The target is an archaeal transcriptional regulator of the CopG/Arc/MetJ family.

Target sequence: MGSKIPATEFEQIQRLVEAGVYLNTSDFVRDAIRDKLASIKVIKYRDVDYNTAKKEVSGYFQSRGEAYPSDASEDLELDYDLVAEITEELRREGRLEVI

Starting binder sequence: SDNSPAAQLANAAHQYLVSFAEKLKADPGYEVSDKDEDEVLQLALIHAANDKVLLSFIRDQLEAAKTKKERKEAIRRIAKILADNPGLFVPGSQ

Predicted starting complex, target first:
């Protein structure tokens, strides 16, 4: 099941965790992650339908040029999961590209 | 294009999330293990490290999950959504 992941890249991640660069896996560390995430300010987003959001996201990238989907989410005040789905659809349609 | 250890780790984290999401698609009956949760969460946080919107998304998914089953579903959604957003986008030729 895990054989799809390139071993070298997974080993790099494991080595950095072992060196203390990143969080160790444990219940204690998991609770520390939850505490850290709880400190992030609540972000309030607009309630708009998909087709309206898609037009706004498309226009955002046309006017801005290059951007991250999270930039569009923040600037348009749209839920990130909605923006992520829209950007993937636009990419499949050829209207956005990942660089 | 950045060869720093941090950039290499962020790319590796994203590739892990892509591979995990593909595994879930290929095997609808796959049950997310506790090890999967730990790995997906760590790699999602590495991927989202300096992106407050992505971090807020991860938190919201986890906070909405009140049962172990819902937590496993949150992990699936986090992996899937972050795998679809590898980085910087530009307008296409169409």
């Amino acid at each position: 099941m895990g054989s799809k992941i390139p071993a070298t890249e997974f080993e790099q991640i494991q080595r950095l965790v072992e060196a203390g660069v990143y969080l160790n896996t444990s219940d204690f560390v998991r609770d520390a992650i939850r505490d850290k995430l709880a400190s992030i300010k609540v972000i309030k987003y607009r309630d708009v339908d998909y087709n309206t959001a898609k037009k706004e996201v498309s226009g955002y990238f046309q006017s801005r040029g290059e951007a991250y989907p999270s930039d569009a989410s923040e600037d348009l005040e749209l839920d990130y999961d909605l923006v992520a789905e829209i950007t993937e659809e636009l990419r499949r349609e050829g209207r956005l590209e990942v660089i | 294009s950045d060869n720093s250890p941090a950039a290499q780790l962020a790319n590796a984290a994203h590739q892990y999330l892509v591979s995990f999401a593909e595994k879930l698609k290929a095997d609808p009956g796959y049950e997310v293990s506790d090890k999967d949760e730990d790995e997906v969460l760590q790699l999602a946080l590495i991927h989202a490290a300096n992106d407050k919107v992505l971090l807020s998304f991860i938190r919201d998914q986890l906070e909405a999950a009140k049962t172990k089953k819902e937590r496993k579903e949150a992990i699936r959604r986090i992996a899937k959504i972050l795998a679809d957003n590898p980085g910087l986008f530009v307008p296409g030729s169409q």

All the structures and binding outcomes described here are computed predictions, not laboratory measurements.

The first design makes the substitution G87K and scores below the starting binder. Gly87 sits in the binder's C-terminal loop, where it only grazes the target's Tyr68 and Pro69. The lysine variant cannot be placed reliably on the target, so there are no new contacts to explain the drop. The starting binder remains the incumbent, the design on which the next substitutions are made.

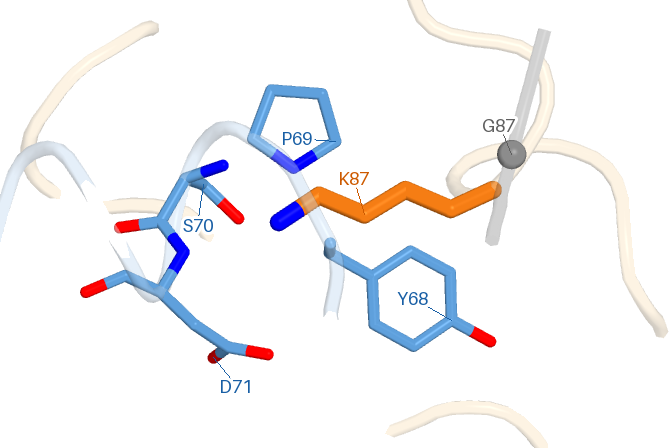
G87K laid onto the earlier pose near target Tyr68, Pro69, Ser70 and Asp71, with the old side chain gray, the new one orange and target residues blue. The close-ups each come from a single predicted structure, whose polar contacts are dashed; the description keeps to bonds found in a majority of the models.

With D38Y+F89I, predicted affinity falls. Asp38, in binder helix 2, forms a salt bridge with target Arg30, while the loop residue Phe89 lies against target Phe61, Pro69, Arg91, Leu96 and Val98. Tyrosine gives up the charge and isoleucine gives up the aromatic ring. Either loss could matter, but the variant has no dependable pose to inspect.

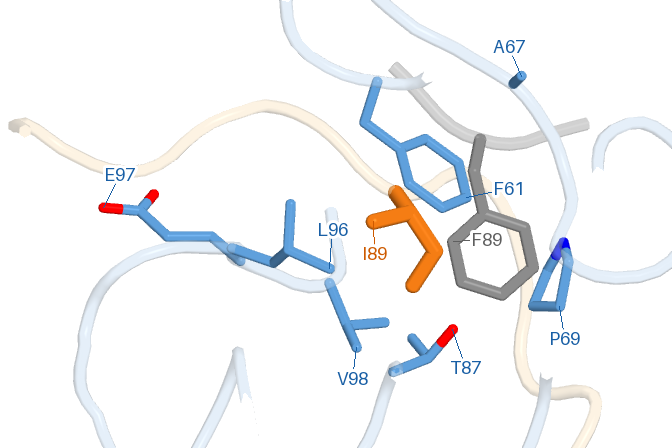
F89I among target residues including Phe61, Pro69, Leu96 and Val98.

N85W+F89I is expected to reduce affinity. In the incumbent, Asn85 of the binder's loop hydrogen-bonds to target Tyr80 and Thr87, an arrangement that bulky tryptophan would probably struggle to reproduce. Again the pose is uncertain. F89I has now appeared in two lower-scoring designs, but always with a partner, so its own effect is unresolved.

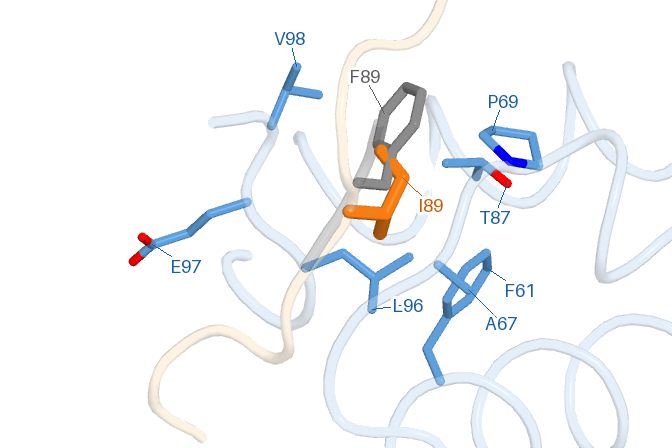
The F89I site of N85W+F89I, with target Phe61, Ala67, Pro69 and Thr87.

L88H makes the binder less likely to bind, by the model. Binder Leu88 rests against target Glu66, Ala67, Tyr68 and Ile99, and its backbone hydrogen-bonds to that of Ile99. A more polar histidine may suit this surface less well, though without a trustworthy pose that is only an inference.

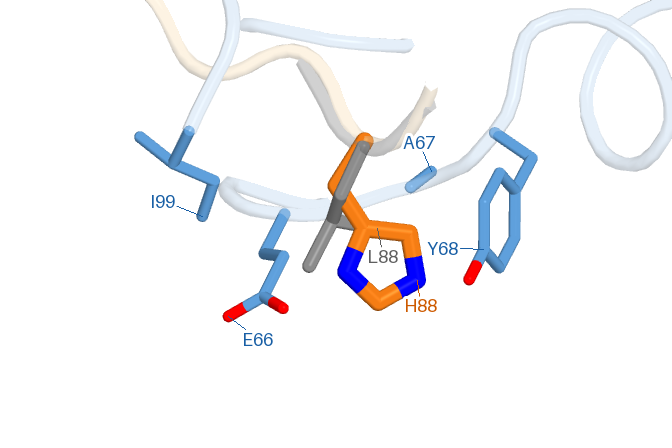
L88H beside target Glu66, Ala67, Tyr68 and Ile99.

Farther along the loop, P91K+G92N scores below the incumbent. Binder Pro91 touches target Gln62 and Gly65, and binder Gly92 pairs its backbone with that of target Arg95. Proline restricts a backbone, while glycine allows unusual turns, so replacing both may disturb the loop's shape. No reliable complex emerges to check this.

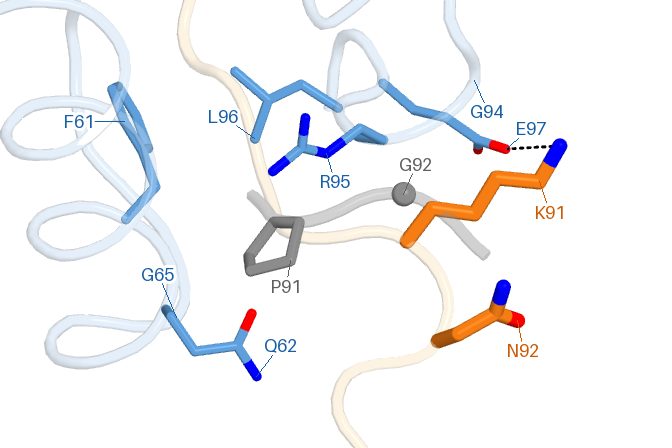
P91K+G92N with target residues including Gln62, Gly65 and Arg95.

With D84L, in binder helix 4, predicted affinity rises sharply. The old aspartate sits against target Glu88, bringing two negative charges together. Leucine instead packs against target Ala84 and Glu85. The likely benefit is twofold: the repulsion disappears, and a nonpolar side chain covers the alanine's methyl group and the glutamate's carbon stem.

Nearby, binder Ile81 gains contact with target Asp81 and binder Phe89 with target Thr87, while a few other contacts drop out. This design becomes the incumbent, and Leu84 is carried forward.

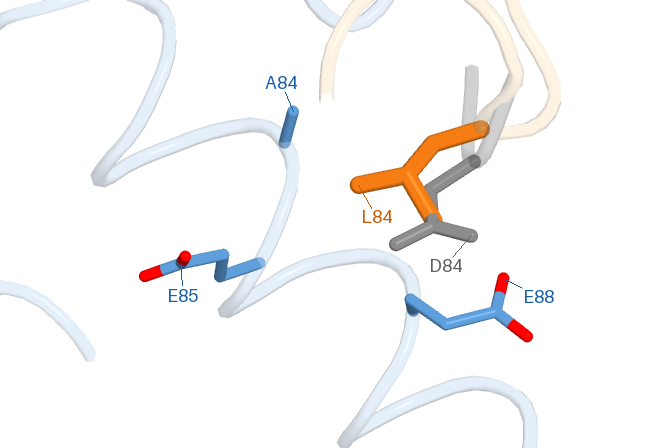
D84L facing target Ala84, Glu85 and Glu88.

L84R+N85W scores far below the new incumbent. It replaces both the leucine that covers target Ala84 and the asparagine that now touches target Val98, and the model finds no convincing placement for the result. Arginine might seem a natural partner for the nearby glutamates, but two large side chains in a row may crowd this spot. Their separate effects are unknown.

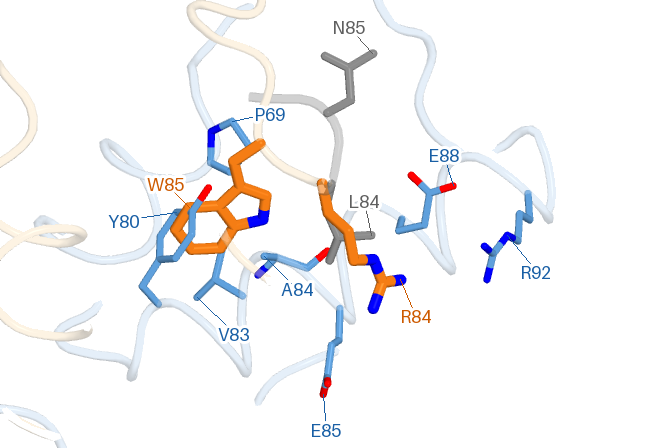
L84R+N85W laid onto the earlier pose, near target Tyr80, Ala84, Glu85 and Glu88.

D36P+R59L leaves predicted affinity about the same. Binder position 36 has no consistent target contact as either residue. Arg59, in binder helix 3, hydrogen-bonds to the backbone of target Leu37, Ile40 and Lys41, whereas leucine simply leans on Leu37 and Lys41. The pose shifts, and binder Leu55 and Ser56 lose touch with target Ile40 and Ile43, respectively. Nonpolar packing may offset these losses, but the pair is not kept.

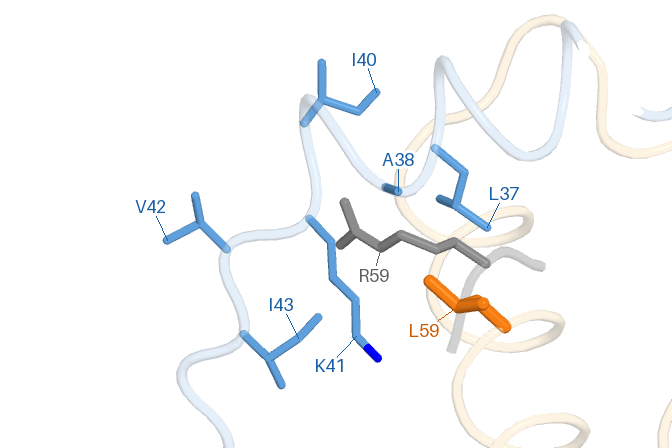
R59L alongside target Leu37, Ile40, Lys41 and Ile43.

The design with V53N+L84H is less likely to bind, by the model. Binder Val53 lies against target Ser70 and Tyr80; asparagine retains contact with both, reaches Glu74 and hydrogen-bonds to Asp71. Binder His84 stays on target Ala84 and hydrogen-bonds to Glu88.

However, the binder moves, losing its salt bridges to target Arg30 and Glu74 and bringing its own Asp51 close to target Asp71. The new hydrogen bonds apparently do not make up for the costs elsewhere.

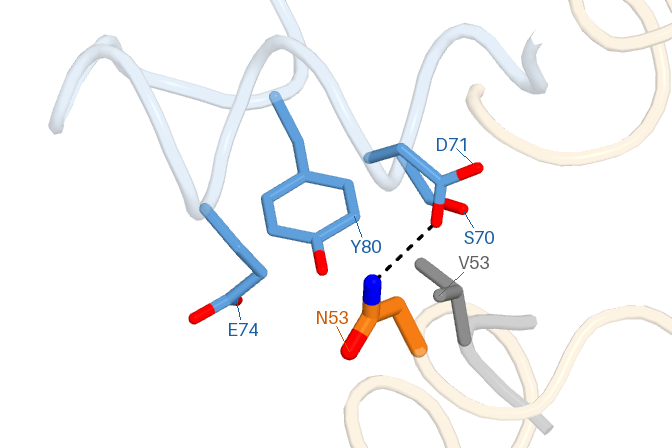
V53N with the old binder laid onto the new pose, near target Ser70, Asp71, Glu74 and Tyr80.

K35E+Q42E, both in binder helix 2, scores level with the incumbent. Lys35 only brushes target Gly20 and Tyr22, and its replacement finds no lasting partner. Position 42 trades faint contact with target Leu23 and Val29 for packing against Lys4. Both positions seem peripheral, and neither substitution is retained.

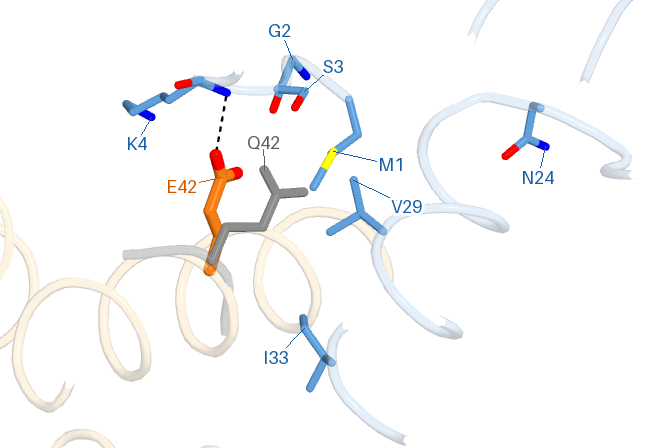
Q42E with target residues including Lys4, Asn24, Val29 and Ile33.

Predicted affinity falls with D38H+G87S. Histidine at binder position 38 touches target Ser26 but loses the aspartate's salt bridge to Arg30. Ser87, like the glycine before it, only skims the target around Tyr68. The missing salt bridge is a plausible cause, although the substitutions are not separated and contacts with target Leu37 and Thr87 are also lost.

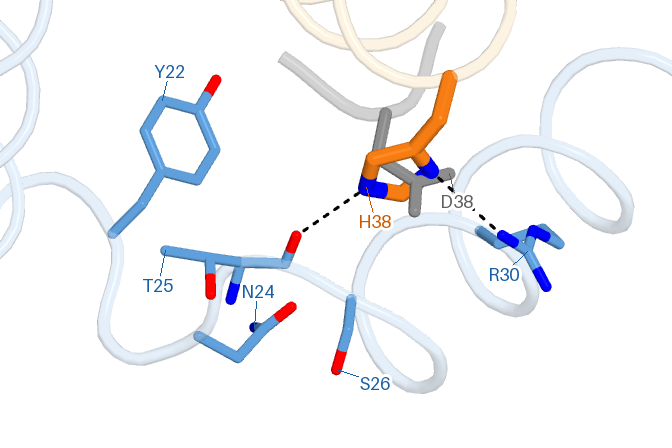
D38H near target Thr25, Ser26 and Arg30.

D34A is expected to leave affinity essentially unchanged. Neither aspartate nor alanine at this helix 2 position holds a steady contact with the target, which probably explains why removing the charge matters so little. The incumbent stays.

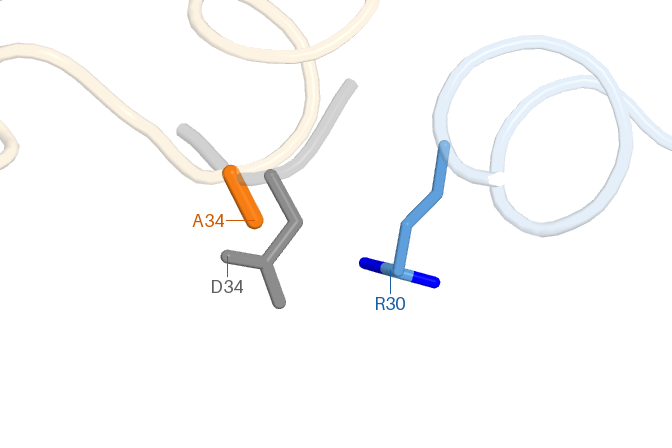
D34A shown with target Arg30.

R77K also scores about the same as the incumbent. Arg77, in binder helix 4, forms salt bridges with target Asp81 and Glu85, while lysine keeps only the one to Asp81. A positive charge near Asp81 may be all this position needs. Arginine is retained.

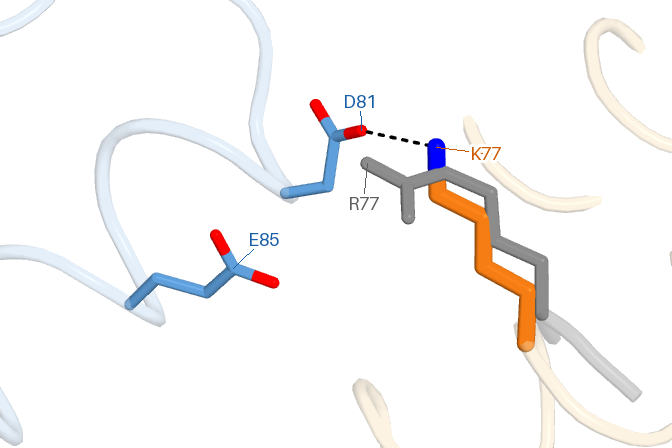
R77K opposite target Asp81 and Glu85.

L54A+G87K is expected to enhance affinity. In binder helix 3, the smaller Ala54 still touches target Tyr80, as leucine did. Where Gly87 made only glancing contact, Lys87 lies against target Glu66, Tyr68 and Ile99, with a salt bridge to Glu66 and a backbone hydrogen bond to Ile99.

The pose shifts, bringing binder Leu82 onto target Tyr80, and the loop slips along by one residue. Binder Lys87 takes the former place of Leu88, Leu88 moves to the patch around target Phe61 and Pro69, and binder Phe89 pairs its backbone with target Glu97.

G87K alone scored below the starting binder, so context appears to matter. Ala54 may make room for the shift, or Leu84 may support it. Both new substitutions join D84L in the incumbent.

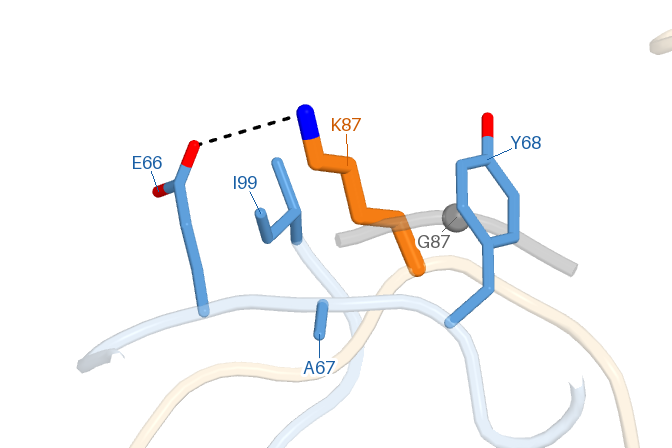
G87K beside target Glu66, Ala67, Tyr68 and Ile99.

P91H scores below this incumbent. Binder Pro91 now rests on target Arg95, Leu96 and Glu97. Histidine keeps those contacts, reaches Gly94, and adds hydrogen bonds to Glu97 and the backbone of Arg95. The contacts do not explain the drop, though losing proline's rigidity might.

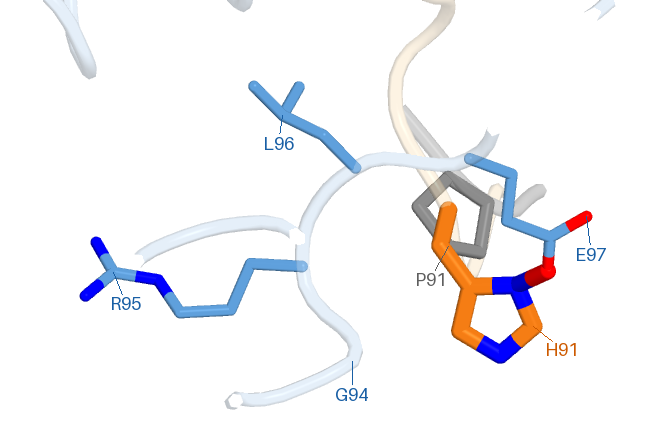
P91H along target Gly94, Arg95, Leu96 and Glu97.

By the model, A49Y+S56I is less likely to bind. Binder Ala49 hardly reaches target Phe10, and tyrosine there meets Lys36 instead. Isoleucine at binder position 56 keeps serine's contact with target Ile43 and adds Leu37. Meanwhile, target Ile40 loses both its packing with binder Leu55 and its backbone hydrogen bond from binder Arg59. The added bulk may displace interactions more useful than those it creates.

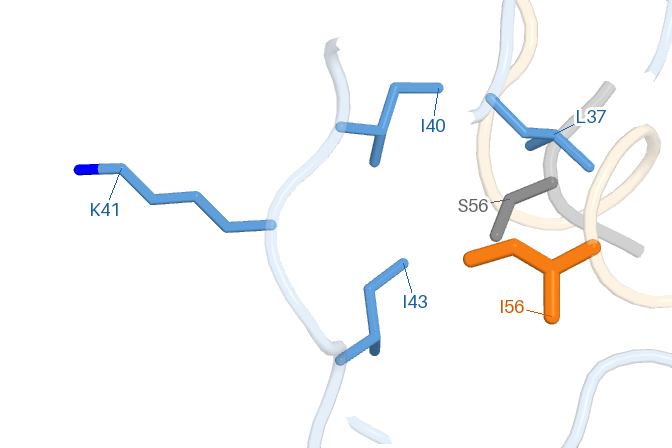
S56I near target Leu37, Ile40, Lys41 and Ile43.

With R59M, predicted affinity falls. Binder Arg59 lies against target Leu37 and hydrogen-bonds to the backbone of Ile40. Methionine's side chain cannot donate that bond and settles on target Ile33, while binder Leu45 loses Ile33 and binder Leu55 loses Ile40. Leucine at position 59 was tolerated alongside D36P in an earlier incumbent, so the hydrogen bond may not be the whole story. Staying on target Leu37, as arginine and leucine both do, could also count.

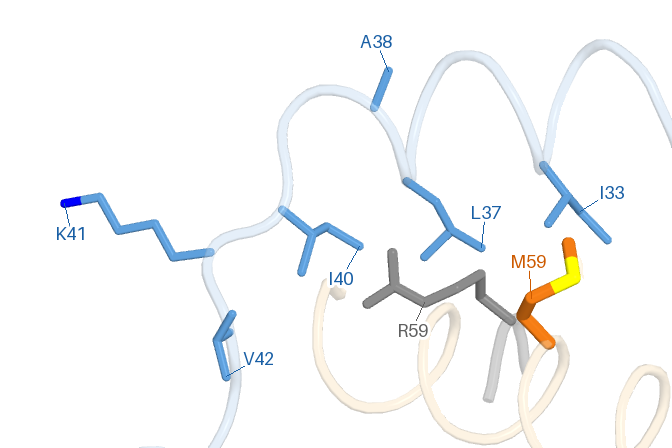
R59M with target residues including Ile33, Leu37 and Ile40.

The best design overall is L54A+D84L+G87K, which scores far above the starting binder and has a confidently predicted interface.

Final binder sequence: SDNSPAAQLANAAHQYLVSFAEKLKADPGYEVSDKDEDEVLQLALIHAANDKVALSFIRDQLEAAKTKKERKEAIRRIAKILALNPKLFVPGSQ

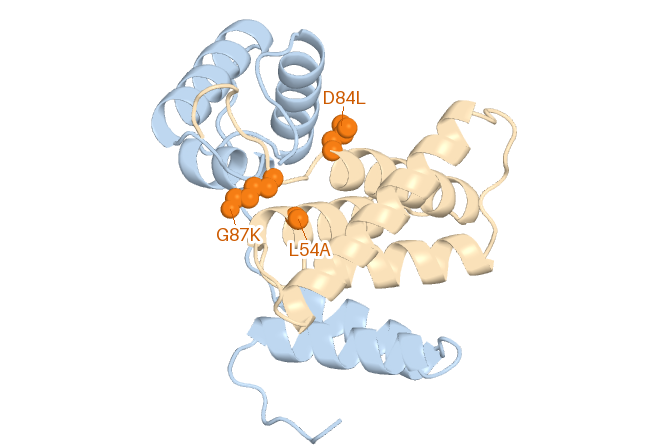
The whole final complex, with the target pale blue, the binder pale orange and the side chains changed by L54A+D84L+G87K as orange spheres.

Against this target, the predictions most clearly favor a nonpolar side chain such as leucine at binder position 84, covering target Ala84 without setting a negative charge beside Glu88. On the same acidic target helix, Asp81 pairs with either arginine or lysine at binder position 77. Target Tyr80 is a hub for nonpolar packing by binder Val53, Ala54, Phe57, Ile81 and Leu82, with a hydrogen bond from the compact, polar Asn85.

In the binder's C-terminal loop, the favored arrangement pairs backbone with backbone along target Ala67, Glu97 and Ile99. It keeps hydrophobic Leu88 and Phe89 and rigid Pro91, and, in the company of Ala54 and Leu84, places Lys87 against target Glu66. Elsewhere, the predictions favor keeping binder Asp38 opposite target Arg30, and binder Leu45, Leu55 and Arg59 on the surface formed by target Ile33, Leu37 and Ile40. Binder positions 34, 35, 36 and 42 appear tolerant of the changes tried.

The designs to avoid, by the model, are those that put like charges together or gain bulk and hydrogen bonds at the expense of existing packing and salt bridges. Large side chains at binder positions 49, 56 and 85 deserve particular caution, although each was tried only alongside another substitution.